The target is ribose-5-phosphate isomerase B from Coprococcus.

Target sequence: MKIARGILICGTGIGVSIAANKVPGAYAALVNNVYQAQRAQLSNNANIITLGAQVTGIELAKCLVKEYLSVTFDPESRSMPKVARITEYEKEGK

Starting binder sequence: SPDIRRLRRELKKLNLSDAILEMIISIASLLVDRGLSVDVTAVQDDDGNLFVRFRDGERVPKVFLLIPNAKEVRVRLQ

The two are predicted to dock like this:
Amino acid sequence: MKIARGILICGTGIGVSIAANKVPGAYAALVNNVYQAQRAQLSNNANIITLGAQVTGIELAKCLVKEYLSVTFDPESRSMPKVARITEYEKEGK
Amino acid sequence: SPDIRRLRRELKKLNLSDAILEMIISIASLLVDRGLSVDVTAVQDDDGNLFVRFRDGERVPKVFLLIPNAKEVRVRLQ
């Protein structure tokens, strides 16, 4: 199954990350390095990553997008309880 | 690619540095090369702040705030 993903960019990536996480169903992670790009998906099932155009140069940005897209969250992962708890907080805060 | 050429043309309507323009184009090209249908939206406010969204399909939550007086570009790529 293909998991739909998004990439948001602003000056620092911080504002779009905060804004995205206010939208129900959006789980956005600000990433600044390859490890974070991979773990955004692998450990957190993030459907969005954010980047700062003032922070991340073009070649690193391309690399981060490639890394984020190259991995897929496993629903049977040991990280699923953490991910599920975040989803439950979202529902409770409605 | 005709779609990438169109995206570049539309983005030039905004006030972007060459570096930022090429970053957006490079990311878009990478996504298209992976076979993704990409919806690109770029919004620039009166202060020059830029917000860009790349979306693969309709299932990604739509994350944008209405920004008064902002210039907006939207391009769908295949």

All structures and outcomes described here were computed, and none was measured.

## Variant 1: L30E

The binder substitution L30E was predicted to weaken binding greatly. In the binder's second helix, L30 had rested against target K66, which glutamate only grazed. The binder shifted, and its M23 and S26 lost contacts too. Despite the lysine's charge, this spot probably suits a nonpolar partner for its hydrocarbon stem.

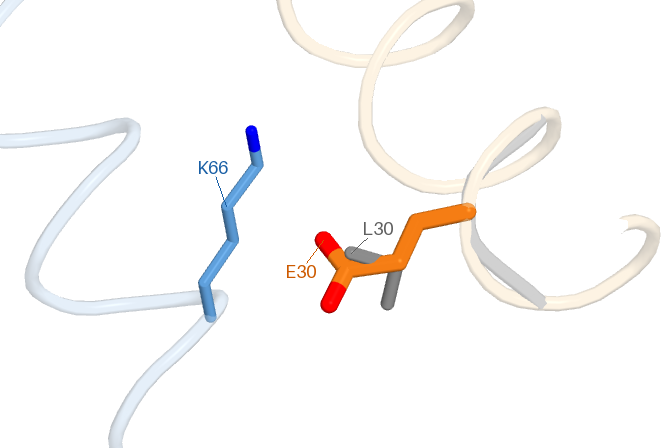
L30E beside target K66, with the old binder overlaid on the new pose (old side chain gray, new orange, target residues blue). The close-ups each come from a single predicted structure, whose polar contacts are dashed; a bond that most other predictions lack is treated as absent in the text.

## Variant 2: F51A

F51A, in the binder's second strand, left predicted affinity about the same. Contacts with target C10 and V16 disappeared and the binder sat differently, so the ring appeared dispensable. The starting design remained the parent sequence, the best so far.

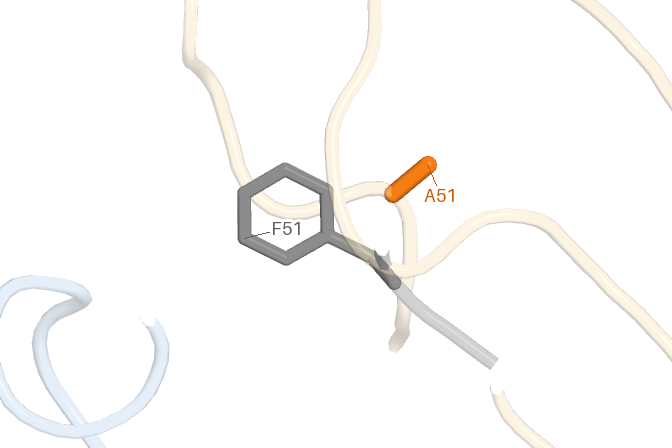
F51A, with the old binder overlaid on the new pose.

## Variant 3: M23A

Predicted affinity fell sharply with M23A. From the second helix, methionine had reached target A53, G57, I58 and A61, whereas the variant could not be placed reliably. Alanine was presumably too short to fill this patch.

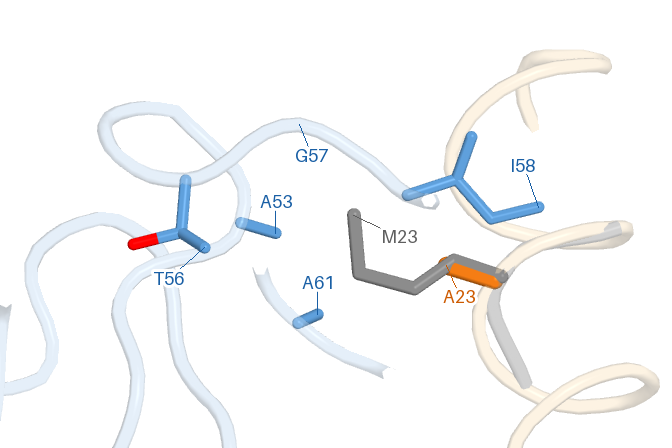
M23A overlaid on the earlier pose, with target A53, T56, G57, I58 and A61.

## Variant 4: I27M

One helical turn along, I27M was computed to be highly unfavorable. Isoleucine had lain against target V65, and with methionine no dependable arrangement emerged. Both are hydrophobic, which suggests that the compact, branched shape mattered.

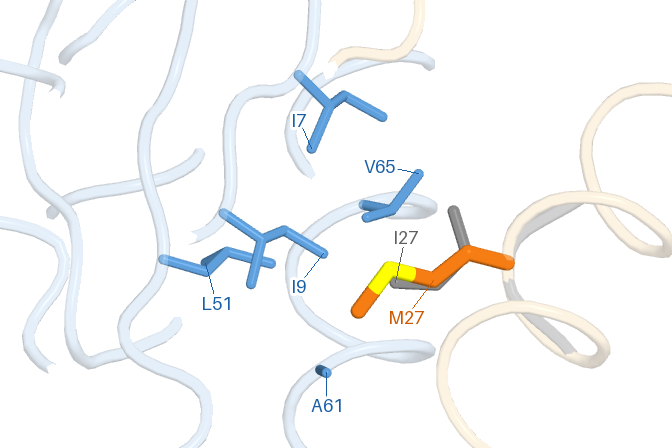
I27M overlaid on the earlier pose, with target I7, I9, L51, A61 and V65.

## Variant 5: V52I

V52I was predicted to be tolerated. This strand position kept its backbone hydrogen bond to target I9, and the larger side chain added packing against that residue without evident benefit.

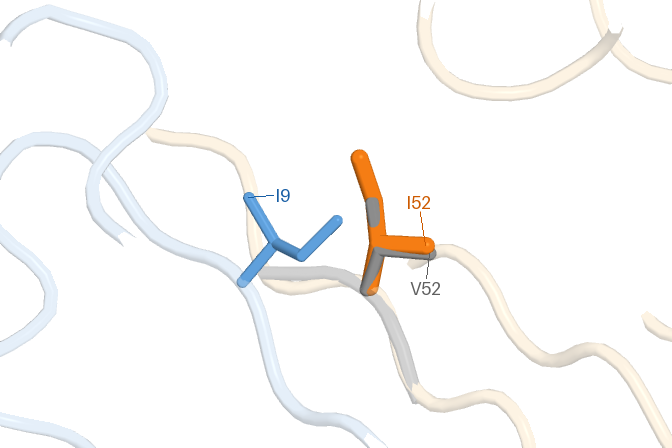
V52I beside target I9.

## Variant 6: V52Y

V52Y also made little difference to predicted affinity. Tyrosine met target I7 and I9, and its backbone bonded to target L8 instead of I9. Other contacts formed, but binder F54 lost its hydrogen bond to target I7, among other losses. These changes may have cancelled out, and valine stayed.

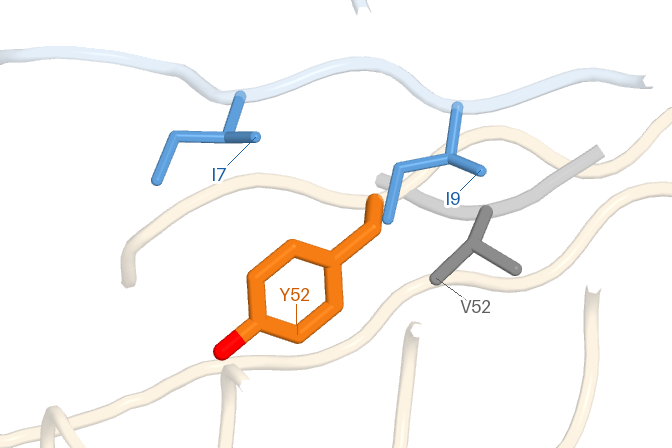
V52Y with target I7 and I9.

## Variant 7: L50F

L50F was predicted to strengthen binding and entered the parent sequence. In the second strand, leucine had only skimmed target I9, C10 and G11. Phenylalanine settled against them and reached target A53, probably because its broad ring spanned a gap that leucine left open.

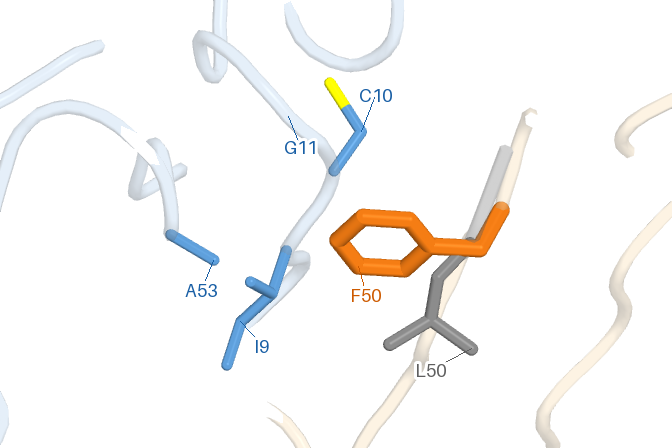
L50F with target I9, C10, G11 and A53.

## Variant 8: F50T

With F50T, predicted affinity fell, so phenylalanine was retained. The small, polar threonine scarcely reached target I9, C10 and G11 and lost A53. Like the comparison with leucine, this pointed to a need for a large nonpolar surface.

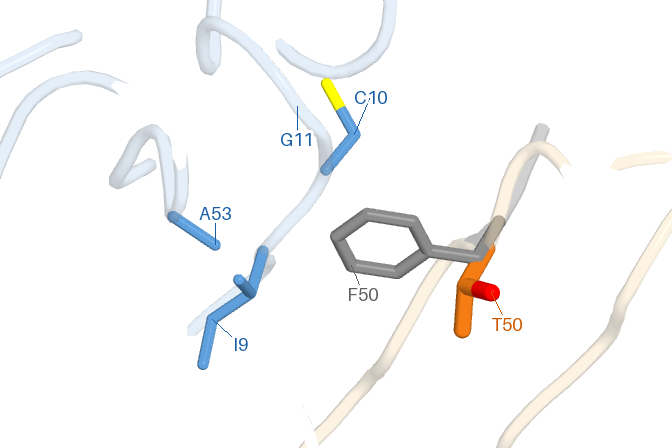
F50T with target I9, C10, G11 and A53.

## Variant 9: E22L, L31A and R34E

Together, the second-helix substitutions E22L, L31A and R34E were computed to be unfavorable. L22 gained packing against target I58, but A31 lost target I7, and E34 gave up target L69 for a glancing contact with K66. The lost packing may have outweighed the gain, though this variant could not separate the effects.

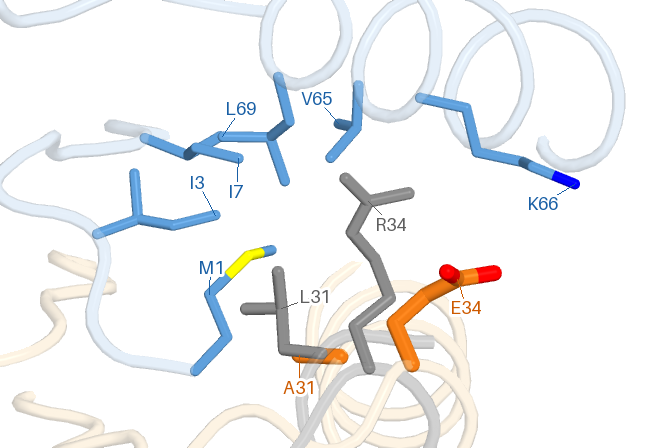
R34E and L31A with target M1, I3, I7, V65, K66 and L69.

## Variant 10: P61S

The loop substitution P61S was computed to be roughly neutral and was not kept. Proline's contacts with target G25 and A26 vanished, the binder shifted, and its V60 left target A4 and R5. The contacts do not explain why this cost so little.

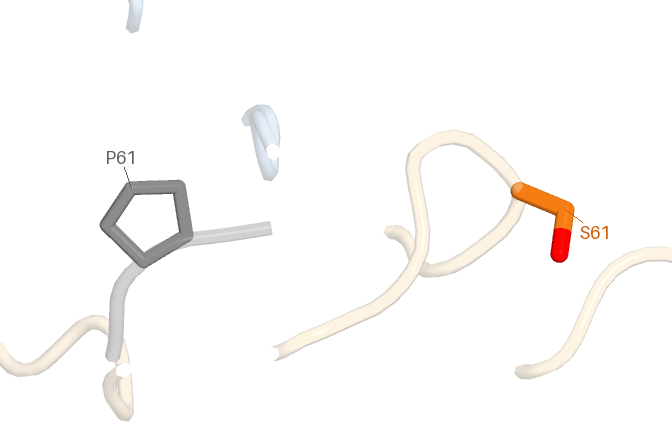
P61S, with the old binder overlaid on the new pose.

## Variant 11: D56I

Predicted affinity rose with D56I, which joined L50F in the parent sequence. In the second strand, aspartate had hydrogen-bonded to the backbone of target I3. Isoleucine instead packed against target I3 and L69, preserving the backbone bond to R5. Covering these hydrophobic side chains apparently more than compensated, even though binder L31 and R34 lost their packing.

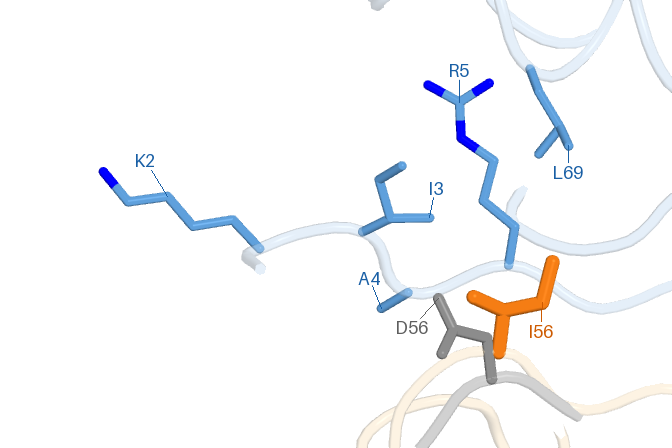
D56I with target K2, I3, A4, R5 and L69.

## Variant 12: P61T

P61T was predicted to be damaging. Threonine lost target G25 and A26, while binder V60 lost target R5 and I48, and binder I56 lost target I3. Serine had been tolerated in the earlier parent sequence, so the cost may lie in these neighboring disturbances more than in removing proline.

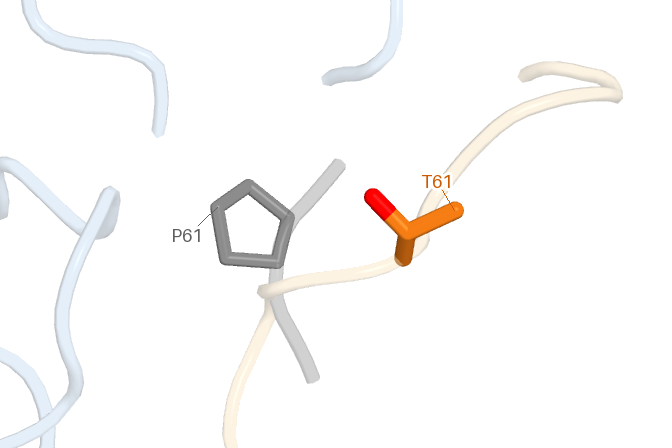
P61T, with the old binder overlaid on the new pose.

## Variant 13: E22L

On its own, E22L left predicted binding essentially unchanged and was not adopted. Leucine again lay against target I58, which glutamate had hardly reached. This suggests that L31A, R34E or both caused the decline in variant 9, although the parent sequence had since changed.

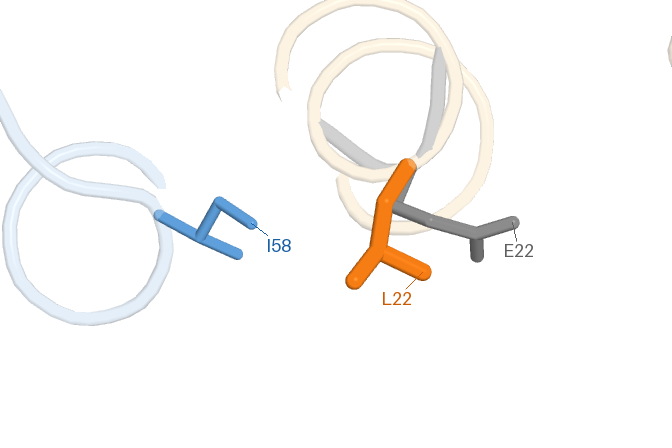
E22L beside target I58.

## Variant 14: V60D

V60D was predicted to weaken binding. The loop valine had nestled among target A4, R5 and I48, but aspartate held no lasting contact. Binder I56 and L65 also parted from target I3 and A19, respectively. A carboxylate is costly to bury, which probably made it a poor fit here.

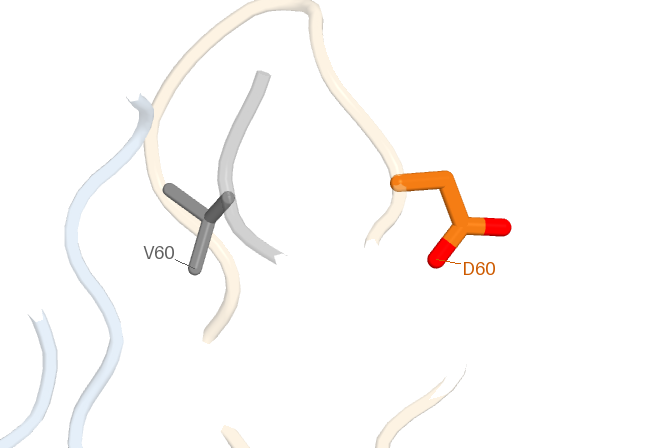
V60D, with the old binder overlaid on the new pose.

## Variant 15: F54R

F54R brought a steep fall in predicted affinity. Phenylalanine had both packed against target I7 and paired with its backbone. Arginine did neither, and the binder shifted. A charge at this hydrophobic site likely disrupted the strand pairing.

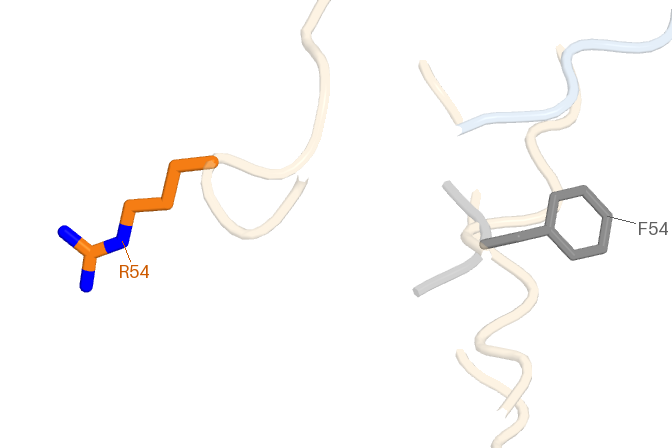
F54R, with the old binder overlaid on the new pose.

## Variant 16: L36V, G57V and V63F

The combined loop substitutions L36V, G57V and V63F were predicted to be severely damaging. Positions 36 and 57 lost only marginal contacts, whereas position 63 lost its seat against target L8 and A20. Binder I56, V60 and P61 also shed contacts. An oversized ring is one plausible cause and lost glycine flexibility another, but neither was tested alone.

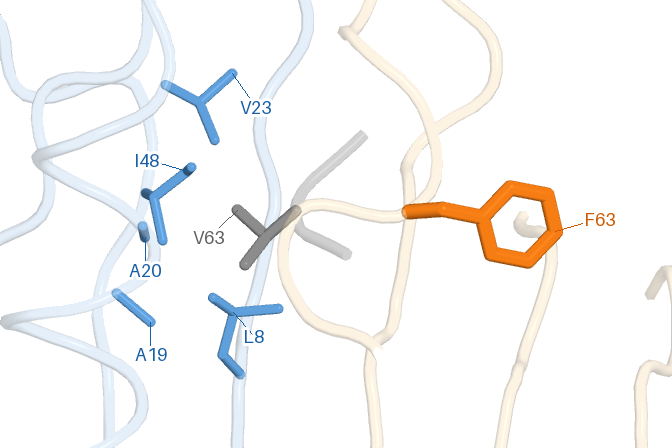
V63F with target L8, A19, A20, V23 and I48.

## Variant 17: F51A, R55K and F64P

F51A, R55K and F64P were together predicted to be advantageous, and all entered the parent sequence. A51 gave up packing against target L8 and V16, K55 brushed target R5 as arginine had, and P64 lightly met target V23. Binder L36, V60 and V63 gained target I3, N47 and V23, respectively, while binder L65 lost target A19. Proline may have helped seat the loop, but no single substitution can be credited.

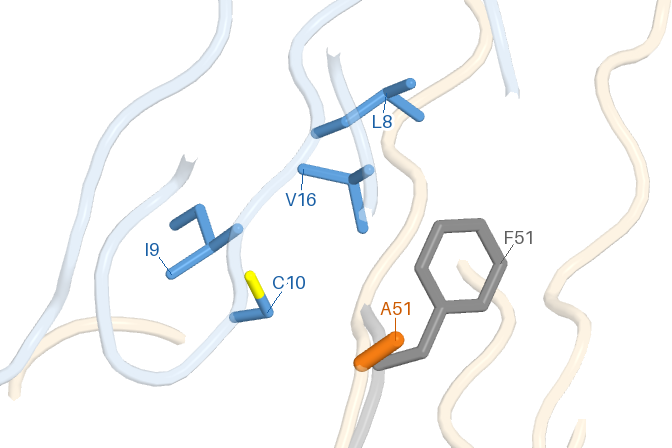
F51A with target L8, I9, C10 and V16.

## Variant 18: F54Y

F54Y was predicted to be tolerated, without a gain, and phenylalanine stayed. Tyrosine preserved the packing and backbone bond with target I7 and added I9, while binder R59 lost its hydrogen bond to target K2. Set beside the arginine result, this suggests that either aromatic ring can support the pairing.

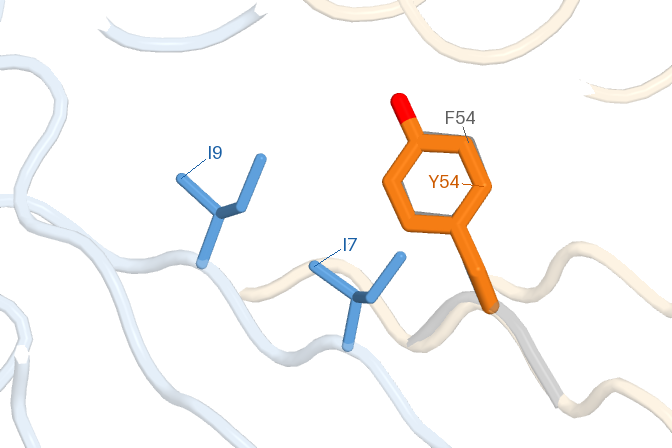
F54Y with target I7 and I9.

## The resulting design

Variant 17 was the best overall, carrying L50F, F51A, R55K, D56I and F64P. It was predicted to bind far better than the start, and its interface was modelled with confidence.

Final binder sequence: SPDIRRLRRELKKLNLSDAILEMIISIASLLVDRGLSVDVTAVQDDDGNFAVRFKIGERVPKVPLLIPNAKEVRVRLQ

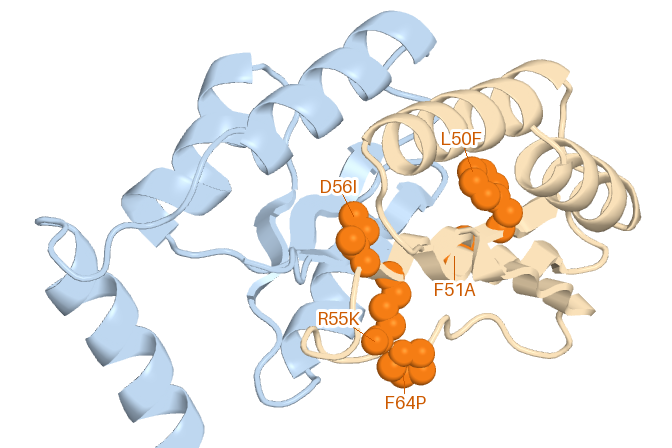
The final complex, with the target pale blue, the binder pale orange and side chains that differ from the start as orange spheres.

## What the target wants from a binder

The predictions favor a binder strand whose positions 52, 54 and 56 pair with the backbone of target I9, I7 and R5. Along it, they favor a broad ring at 50, an aromatic residue at 54 and a hydrophobe such as isoleucine at 56. Side chains at 51 and 52 were more forgiving.

In the binder's helix, they favor a long nonpolar M23 against target A53, G57, I58 and A61, a branched I27 against V65, and an uncharged L30 against K66. In the loop, they favor compact hydrophobes at 60 and, less certainly, 63, with proline a safe choice at 61.

The predictions argue against glutamate at 30, arginine at 54 and aspartate at 60, each of which put a charge in place of nonpolar packing. They also disfavor alanine at 23, methionine at 27 and threonine at 61. Extra hydrophobic contact was predicted to help at binder positions 50 and 56, but made little difference at 22 or 52.